Side-chain swaps in a minibinder against a bacterial cupin

The target is a Cupin type-2 domain-containing protein from bacteria.

Target sequence: MSVFNNLLTCQLQGVKGTEVVVSHVTVPPNTTLPKHWHPGEEFAYILDGSLVLCQENEPEMVFKKGDACVVPWKKIHTVMTRDENVTILVFRVHEQGQPERVLVE

Starting binder sequence: QNNMSVDDLFKEMEKLMKKMSPKQRKNAQQLYNTVKESVDYYKELYKNDPKKAEQKGKIIAKIAIGVMLMQLGPEKGLKLFMKLLKSSQ

A model of the two together, with the target as the first chain:
Amino acid sequence: MSVFNNLLTCQLQGVKGTEVVVSHVTVPPNTTLPKHWHPGEEFAYILDGSLVLCQENEPEMVFKKGDACVVPWKKIHTVMTRDENVTILVFRVHEQGQPERVLVE
Amino acid sequence: QNNMSVDDLFKEMEKLMKKMSPKQRKNAQQLYNTVKESVDYYKELYKNDPKKAEQKGKIIAKIAIGVMLMQLGPEKGLKLFMKLLKSSQ
């Protein structure tokens, strides 16, 4: 079962309406998350395990413990796991009043 | 308060990338390119509010720097992120 634990939401005083959301995310093995996009950039640091990032019109990319990646805003993507789980520290730039993510079928 | 310009922050990213292994640098280059694209987008999106464009560019560049520092040493990256988050509250 994937777990999305919100650690912190920081309101940015110098940029009204913009916040940074920090999350600790765990995805079990052999899992494909729903395809989606964000109205904001999403940075990730792999704490443990590995994931496969699938971005629209891009080749698959594998990220492992100690790797960093970023998904540009509005880029349609998903995350998959293979034989091992992944634990991720996620930093997402978010505009207040916008959805956290928009699912794509 | 950080007085570094967005351009100064990109130069900082370049300095960090020089300290990286080839694999780390490949990851960091993607961070750098994405931040640059976002900065250009913010300039157009907020062309009537250049202060907001500048501040949003600084924030994403600072996050990228923090993540790059985590690649070089997770303790340093975490310290920078905590400092950024505290100054934003």

Every structure and binding outcome here comes from computation, not from measurement.

Compared with the starting design, our baseline, D8E gives equivalent predicted binding. Neither Asp8 nor Glu8, in the binder's first helix, holds a steady contact with the target, and the charge is unchanged. The swap is not kept.

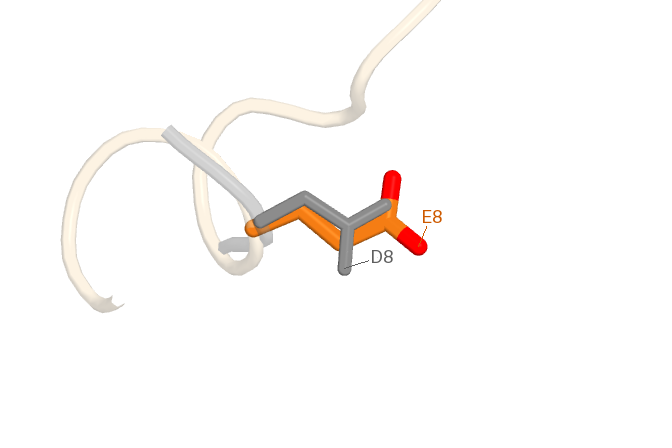
D8E, with the old side chain gray and the new one orange; target residues, blue in the close-ups, are too distant to appear here. The close-ups each come from a single predicted structure, whose polar contacts are dashed; the text goes by what most predictions agree on, which may be fewer bonds.

The predicted call for L85M is no change. In the binder's fourth helix, Leu85 rests on the target's Cys10 and Val20, whereas the more flexible methionine finds no steady partner. Those contacts seem dispensable here, and the baseline stands.

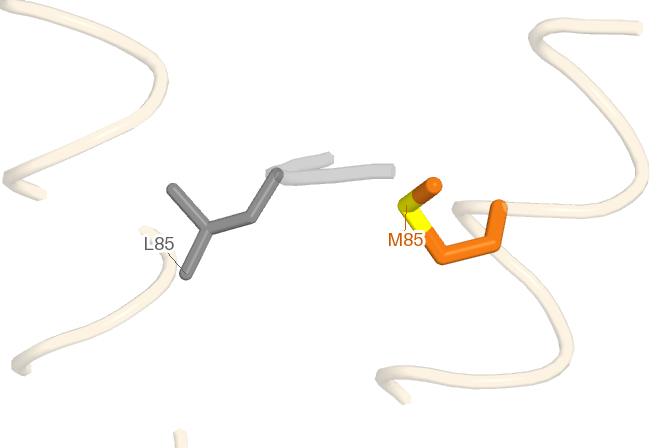
L85M, with the old binder laid onto the new pose and no target residue near enough to draw.

Here S38T/P74S lowers predicted binding. Ser38, in the binder's second helix, hydrogen-bonds to the target's Glu41; threonine stays against that glutamate but loses the bond. In the fourth helix, Pro74 grazes the target's Tyr45, while serine has no lasting contact. Either swap could be responsible, and both are dropped.

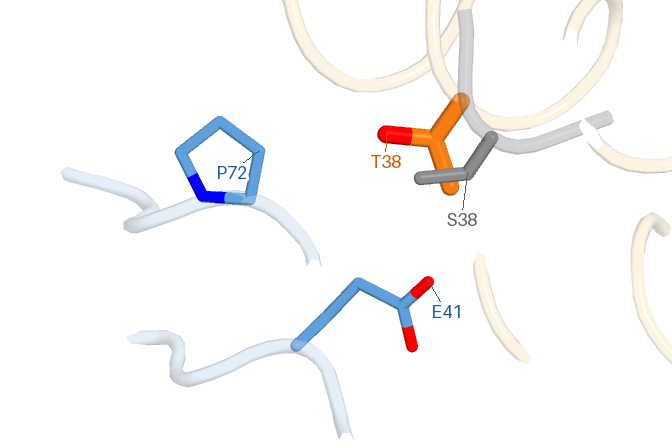
S38T beside the target's Glu41 and Pro72.

The T34M/V35F/Q71G mutant is predicted to bind far more weakly than the baseline. The binder's Thr34 normally lies against the target's Val70 and Pro72, Val35 against Phe43, and Gln71 against Ala68. The mutant cannot be placed reliably, so crowding by the two larger side chains, or a third helix loosened by glycine, remain guesses.

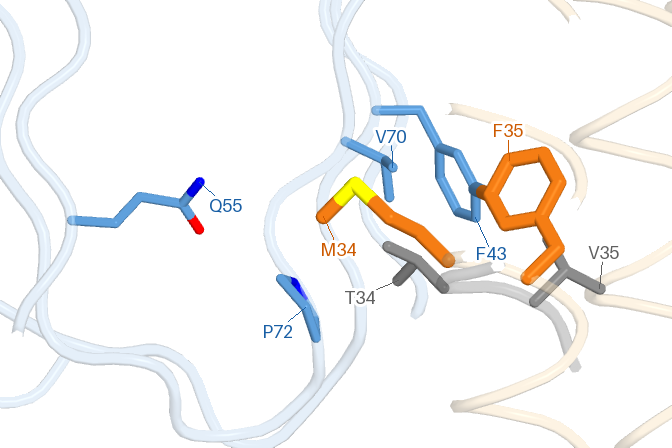
T34M and V35F with the target's Phe43, Gln55, Val70 and Pro72.

With L31I/K76A in place, the binder is predicted to outperform the baseline. Ile31, in the second helix, covers the same target patch as leucine: Phe43, Ala68, Cys69 and Val70. Position 76, in the fourth helix, has no steady contact either way. Elsewhere, the binder's Val67 reaches Phe43 and its Gln71 hydrogen-bonds to the Ala68 backbone. Isoleucine's different branching may help the helices settle, but neither swap is isolated. This mutant becomes the baseline.

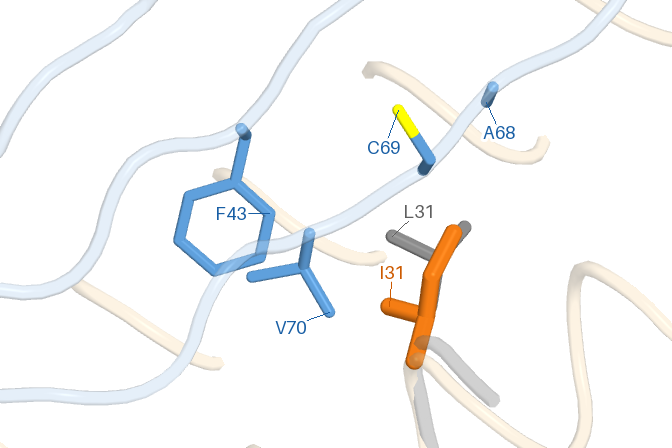
L31I among the target's Phe43, Ala68, Cys69 and Val70.

Following K56F/I60Q, predicted binding is reduced. In the binder's third helix, phenylalanine keeps Lys56's contact with the target's Val15 and adds Thr18, but cannot form the salt bridge to Glu95. Gln60 hydrogen-bonds to the target's Glu41 and touches Val93, yet gives up isoleucine's contact with Phe43. The new contacts apparently fail to repay the losses, and neither swap is kept.

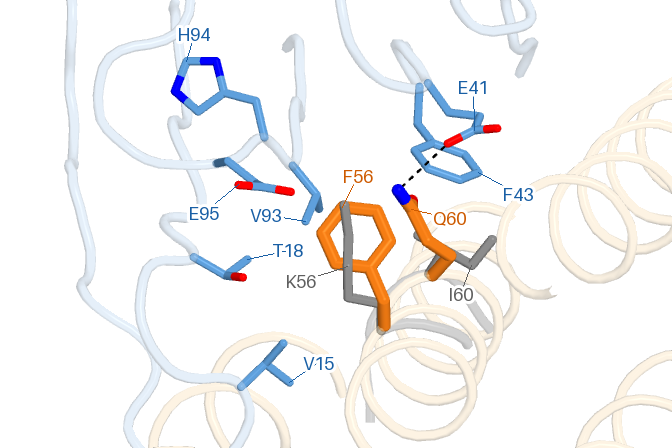
K56F and I60Q with the target's Val15, Thr18, Glu41, Phe43, Val93, His94 and Glu95.

Against the baseline, M70F produces looser predicted binding. Both residues, in the binder's third helix, touch the target's Tyr45 and hydrogen-bond to it through the backbone, but only methionine also reaches Phe91. A flexible chain probably fits between these aromatics better than a rigid ring, so Met70 stays.

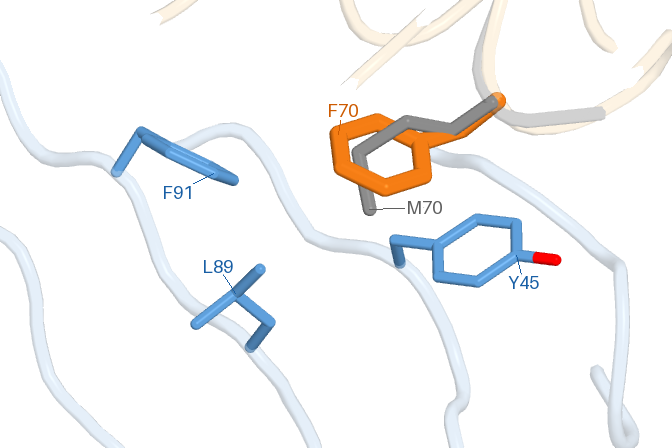
M70F near the target's Tyr45, Leu89 and Phe91.

For K23H, the computed verdict is no change. Lys23, in the binder's second helix, forms a salt bridge with the target's Asp67. Histidine instead lies against Asp67 and hydrogen-bonds to it and to the target's Lys64. One polar arrangement seems to stand in for another, and the baseline keeps lysine.

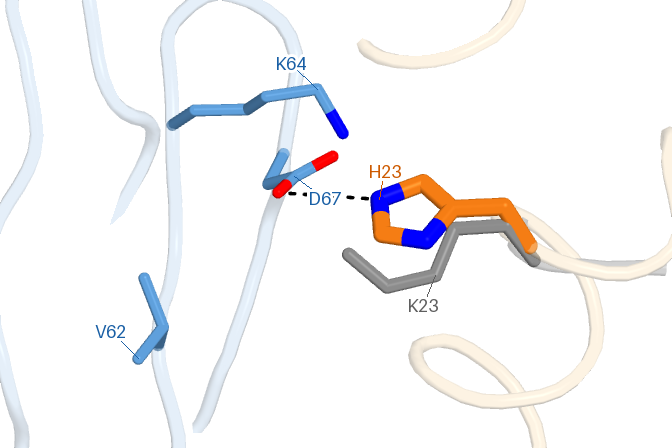
K23H with the target's Val62, Lys64 and Asp67.

On its own, S38R raises predicted binding. Serine's hydrogen bond to the target's Glu41 becomes a salt bridge, and the long arginine also lies against Trp73. Charge and reach together plausibly explain the gain, even though the binder's Tyr42 loses its own bond to Glu41. Arg38 joins the baseline.

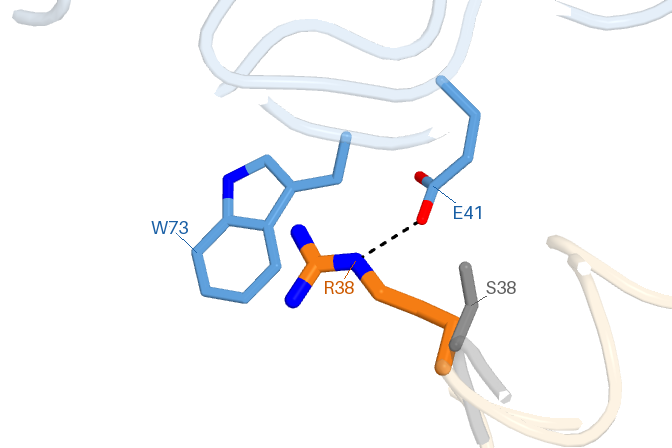
S38R beside the target's Glu41 and Trp73.

The I31W/L85M mutant is expected to bind far more weakly than the baseline. Trp31 still touches the target's Ala68, Cys69 and Val70 but loses Phe43, and the binder's Asn27 and Gln30 let go of Asp67 and Met61, respectively. Met85 trades the target's Cys10 for Leu12 and Val20. Since L85M alone was neutral on an earlier baseline, the bulky tryptophan is the likelier cause. Both are discarded.

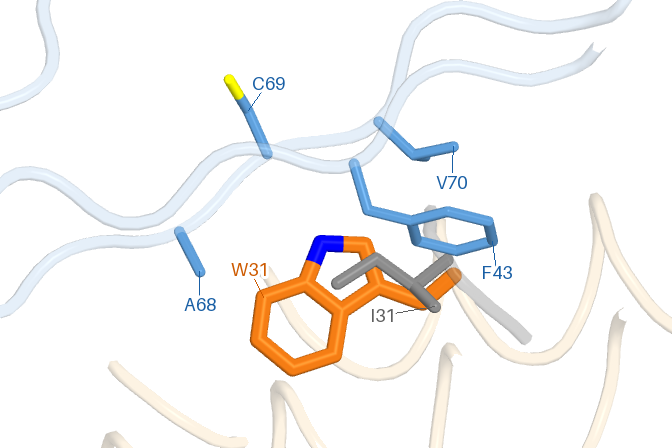
I31W with the target's Phe43, Ala68, Cys69 and Val70.

Carrying I31R/Y41E/I63T, the binder falls far short of the baseline in predicted binding. The swaps put charged or polar groups where Ile31 meets the target's Phe43 patch, Tyr41 meets Trp73, and Ile63 meets Val20 and Phe43. No dependable pose emerges. Burying such groups is generally costly, but we cannot apportion the loss.

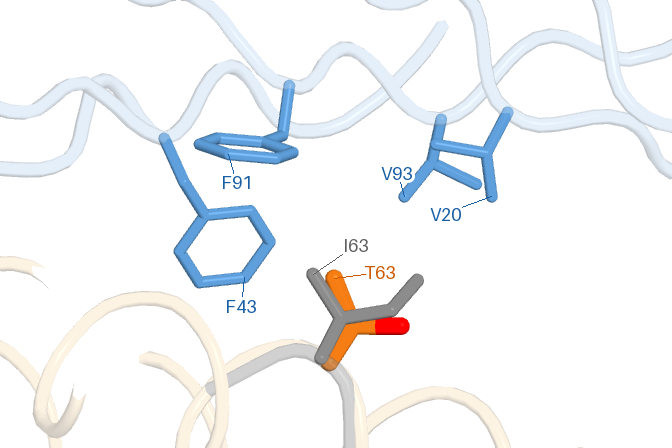
I63T, with the mutant laid onto the earlier design's pose, near the target's Val20, Phe43, Phe91 and Val93.

After Q30P/I59L, modelled binding is reduced. The binder's Gln30 leans on the target's Met61, whereas proline only brushes Val70 and may distort the second helix; nearby Asn27 loses its bond to Asp67. In the third helix, Leu59 keeps the target's Val15 but exchanges Leu12 for Thr18 and Val20. Proline is a natural suspect, though it is not tested alone. The baseline stands.

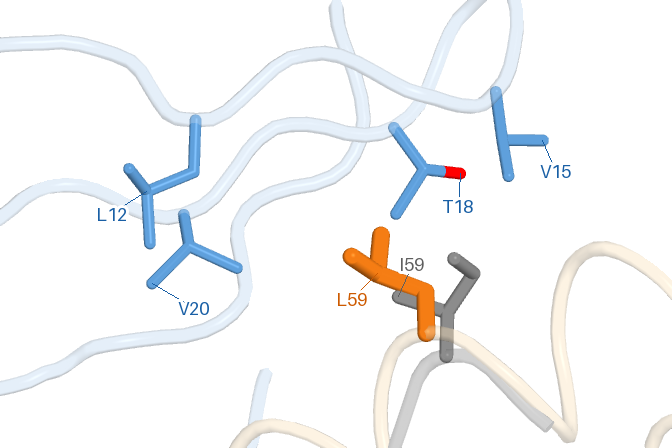
I59L among the target's Leu12, Val15, Thr18 and Val20.

Relative to the baseline, K23W/T34Y/R38K produces far looser predicted binding, with no trustworthy pose. Tryptophan removes the binder charge paired with the target's Asp67, tyrosine adds bulk where Thr34 meets Val70 and Pro72, and lysine replaces the arginine spanning Glu41 and Trp73. Any of these could matter, and none is kept.

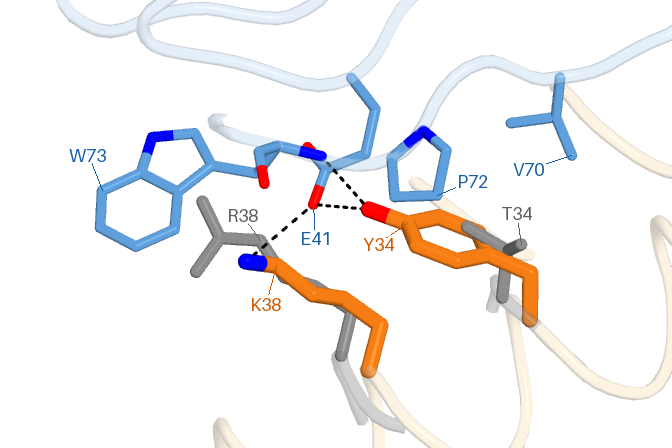
T34Y and R38K with the target's Glu41, Val70, Pro72 and Trp73.

The prediction for Q30M is no change. Methionine keeps glutamine's contact with the target's Met61 and adds Phe63. Extra nonpolar contact does not automatically improve a design, and Gln30 stays.

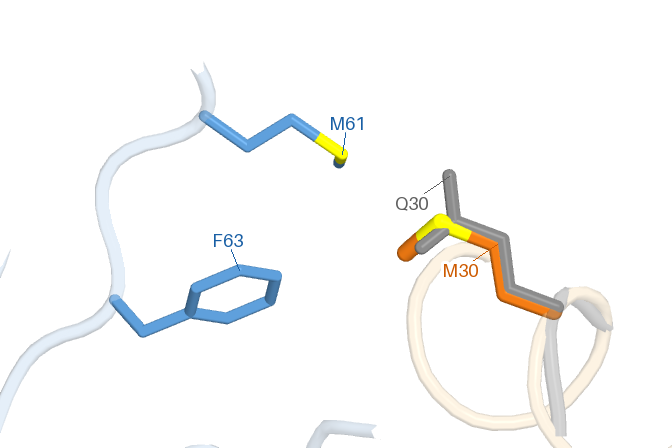
Q30M beside the target's Met61 and Phe63.

Here Y41S/Q71I sharply lowers predicted binding. Serine, in the binder's second helix, no longer reaches the target's Trp73. Ile71 still touches the target's Ala68, but its side chain cannot make glutamine's hydrogen bond to that backbone. The binder's Lys23 also loses its salt bridge to Asp67. Both swaps remove plausible anchors, and both are dropped.

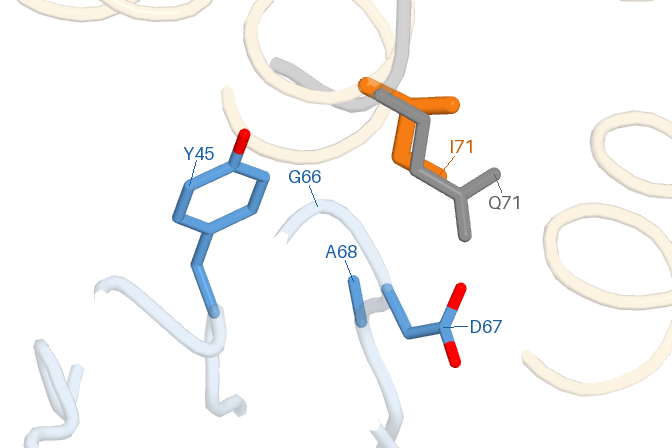
Q71I near the target's Tyr45, Gly66, Asp67 and Ala68.

The K56L mutant is predicted to bind more weakly than the baseline. Leucine preserves the contact with the target's Val15 but forfeits the hydrogen bond to Thr18 and the salt bridge to Glu95. As with the phenylalanine tried earlier, nonpolar contact seems a poor substitute for lysine's charged tip, so Lys56 stays.

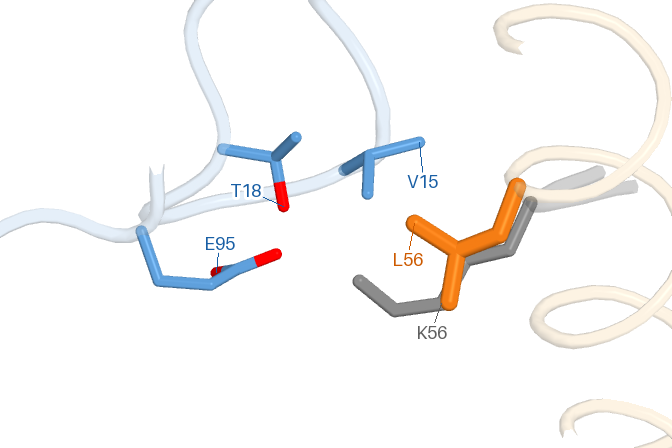
K56L with the target's Val15, Thr18 and Glu95.

With N27G, the binder is predicted to underperform the baseline by a wide margin. Asn27, in the second helix, rests on the target's Phe63 and hydrogen-bonds to Asp67; glycine merely skims Ala68. The binder's Lys23 and Gln71 also lose their bonds to the target backbone. Asparagine appears to support a polar network, and glycine may weaken the helix too. Asn27 is retained.

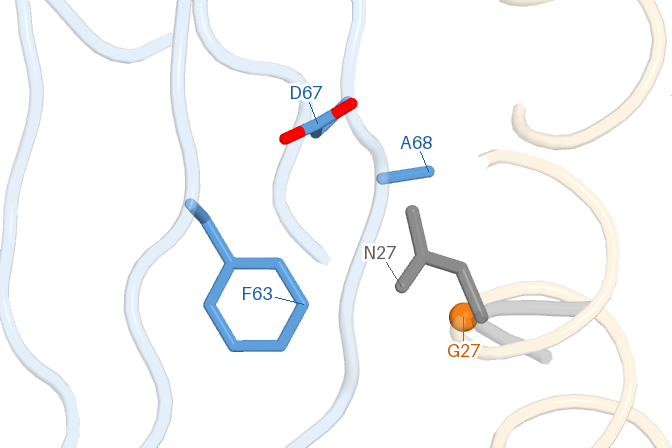
N27G near the target's Phe63, Asp67 and Ala68.

Following I59V/I63V/S88M, predicted binding is enhanced. The binder's Val59 keeps the target's Leu12 and Val15 and adds Val93, while Val63 keeps Val20 and Phe43. Met88, in the fourth helix, retains serine's contact with the target's Leu12 and its backbone hydrogen bond to Gln13. Smaller valines may seat the third helix more snugly, and methionine may suit Leu12, but the contacts change little and no swap can be credited alone. All three are kept.

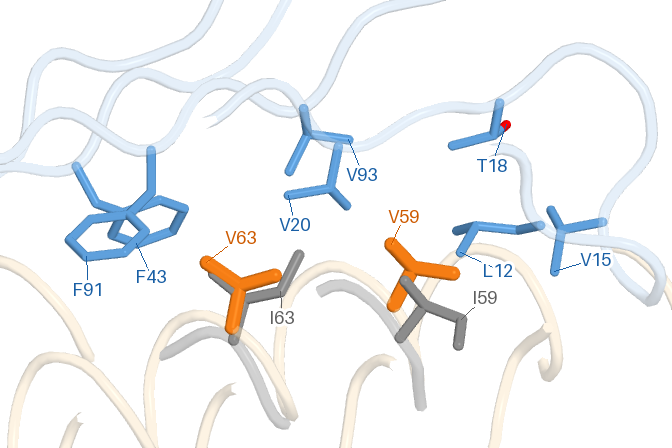
I63V and I59V with the target's Leu12, Val15, Thr18, Val20, Phe43, Phe91 and Val93.

This mutant is the best design overall. It carries L31I/S38R/I59V/I63V/K76A/S88M, has a confidently modelled interface, and is predicted to bind far better than the start.

Final binder sequence: QNNMSVDDLFKEMEKLMKKMSPKQRKNAQQIYNTVKERVDYYKELYKNDPKKAEQKGKVIAKVAIGVMLMQLGPEAGLKLFMKLLKSMQ

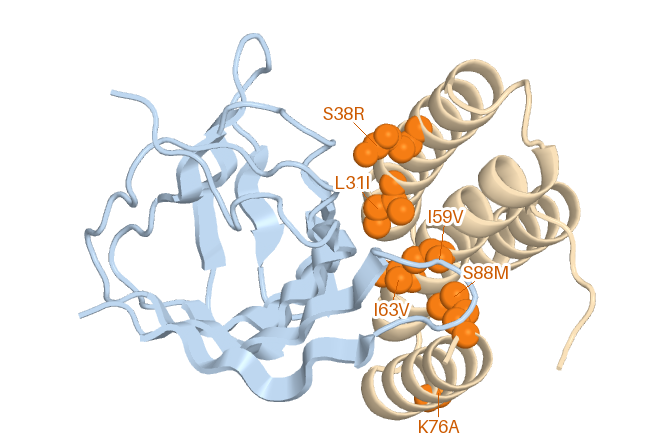
The final complex, with the target pale blue, the binder pale orange, and side chains that differ from the start as orange spheres.

The predictions favor a binder that covers the target's nonpolar strands, around Phe43, Val20 and Phe91, with modest aliphatic side chains. In the best design these are Ile31, Val35, Ile60, Val63 and Val67, with Val59 against the target's Leu12 and Val15. Flexible Met70 is preferred to phenylalanine beside the target's Tyr45 and Phe91.

Around that core, the predictions favor partners for the target's acidic residues: Arg38 for Glu41, Lys56 for Glu95, and Asn27 for Asp67, helped by lysine or histidine at binder position 23. Tyr41 against the target's Trp73 and Gln71 bonded to its Ala68 backbone also look worth keeping, though they were changed only in combinations. Binder positions 8, 30 and 85 accept the single swaps tried without predicted benefit.

The clearest things to avoid are glycine at binder position 27, leucine at 56 and phenylalanine at 70. Combined swaps also caution, less directly, against bulk at 31, 34 and 35, charged or polar groups in the nonpolar core, and proline within the second helix.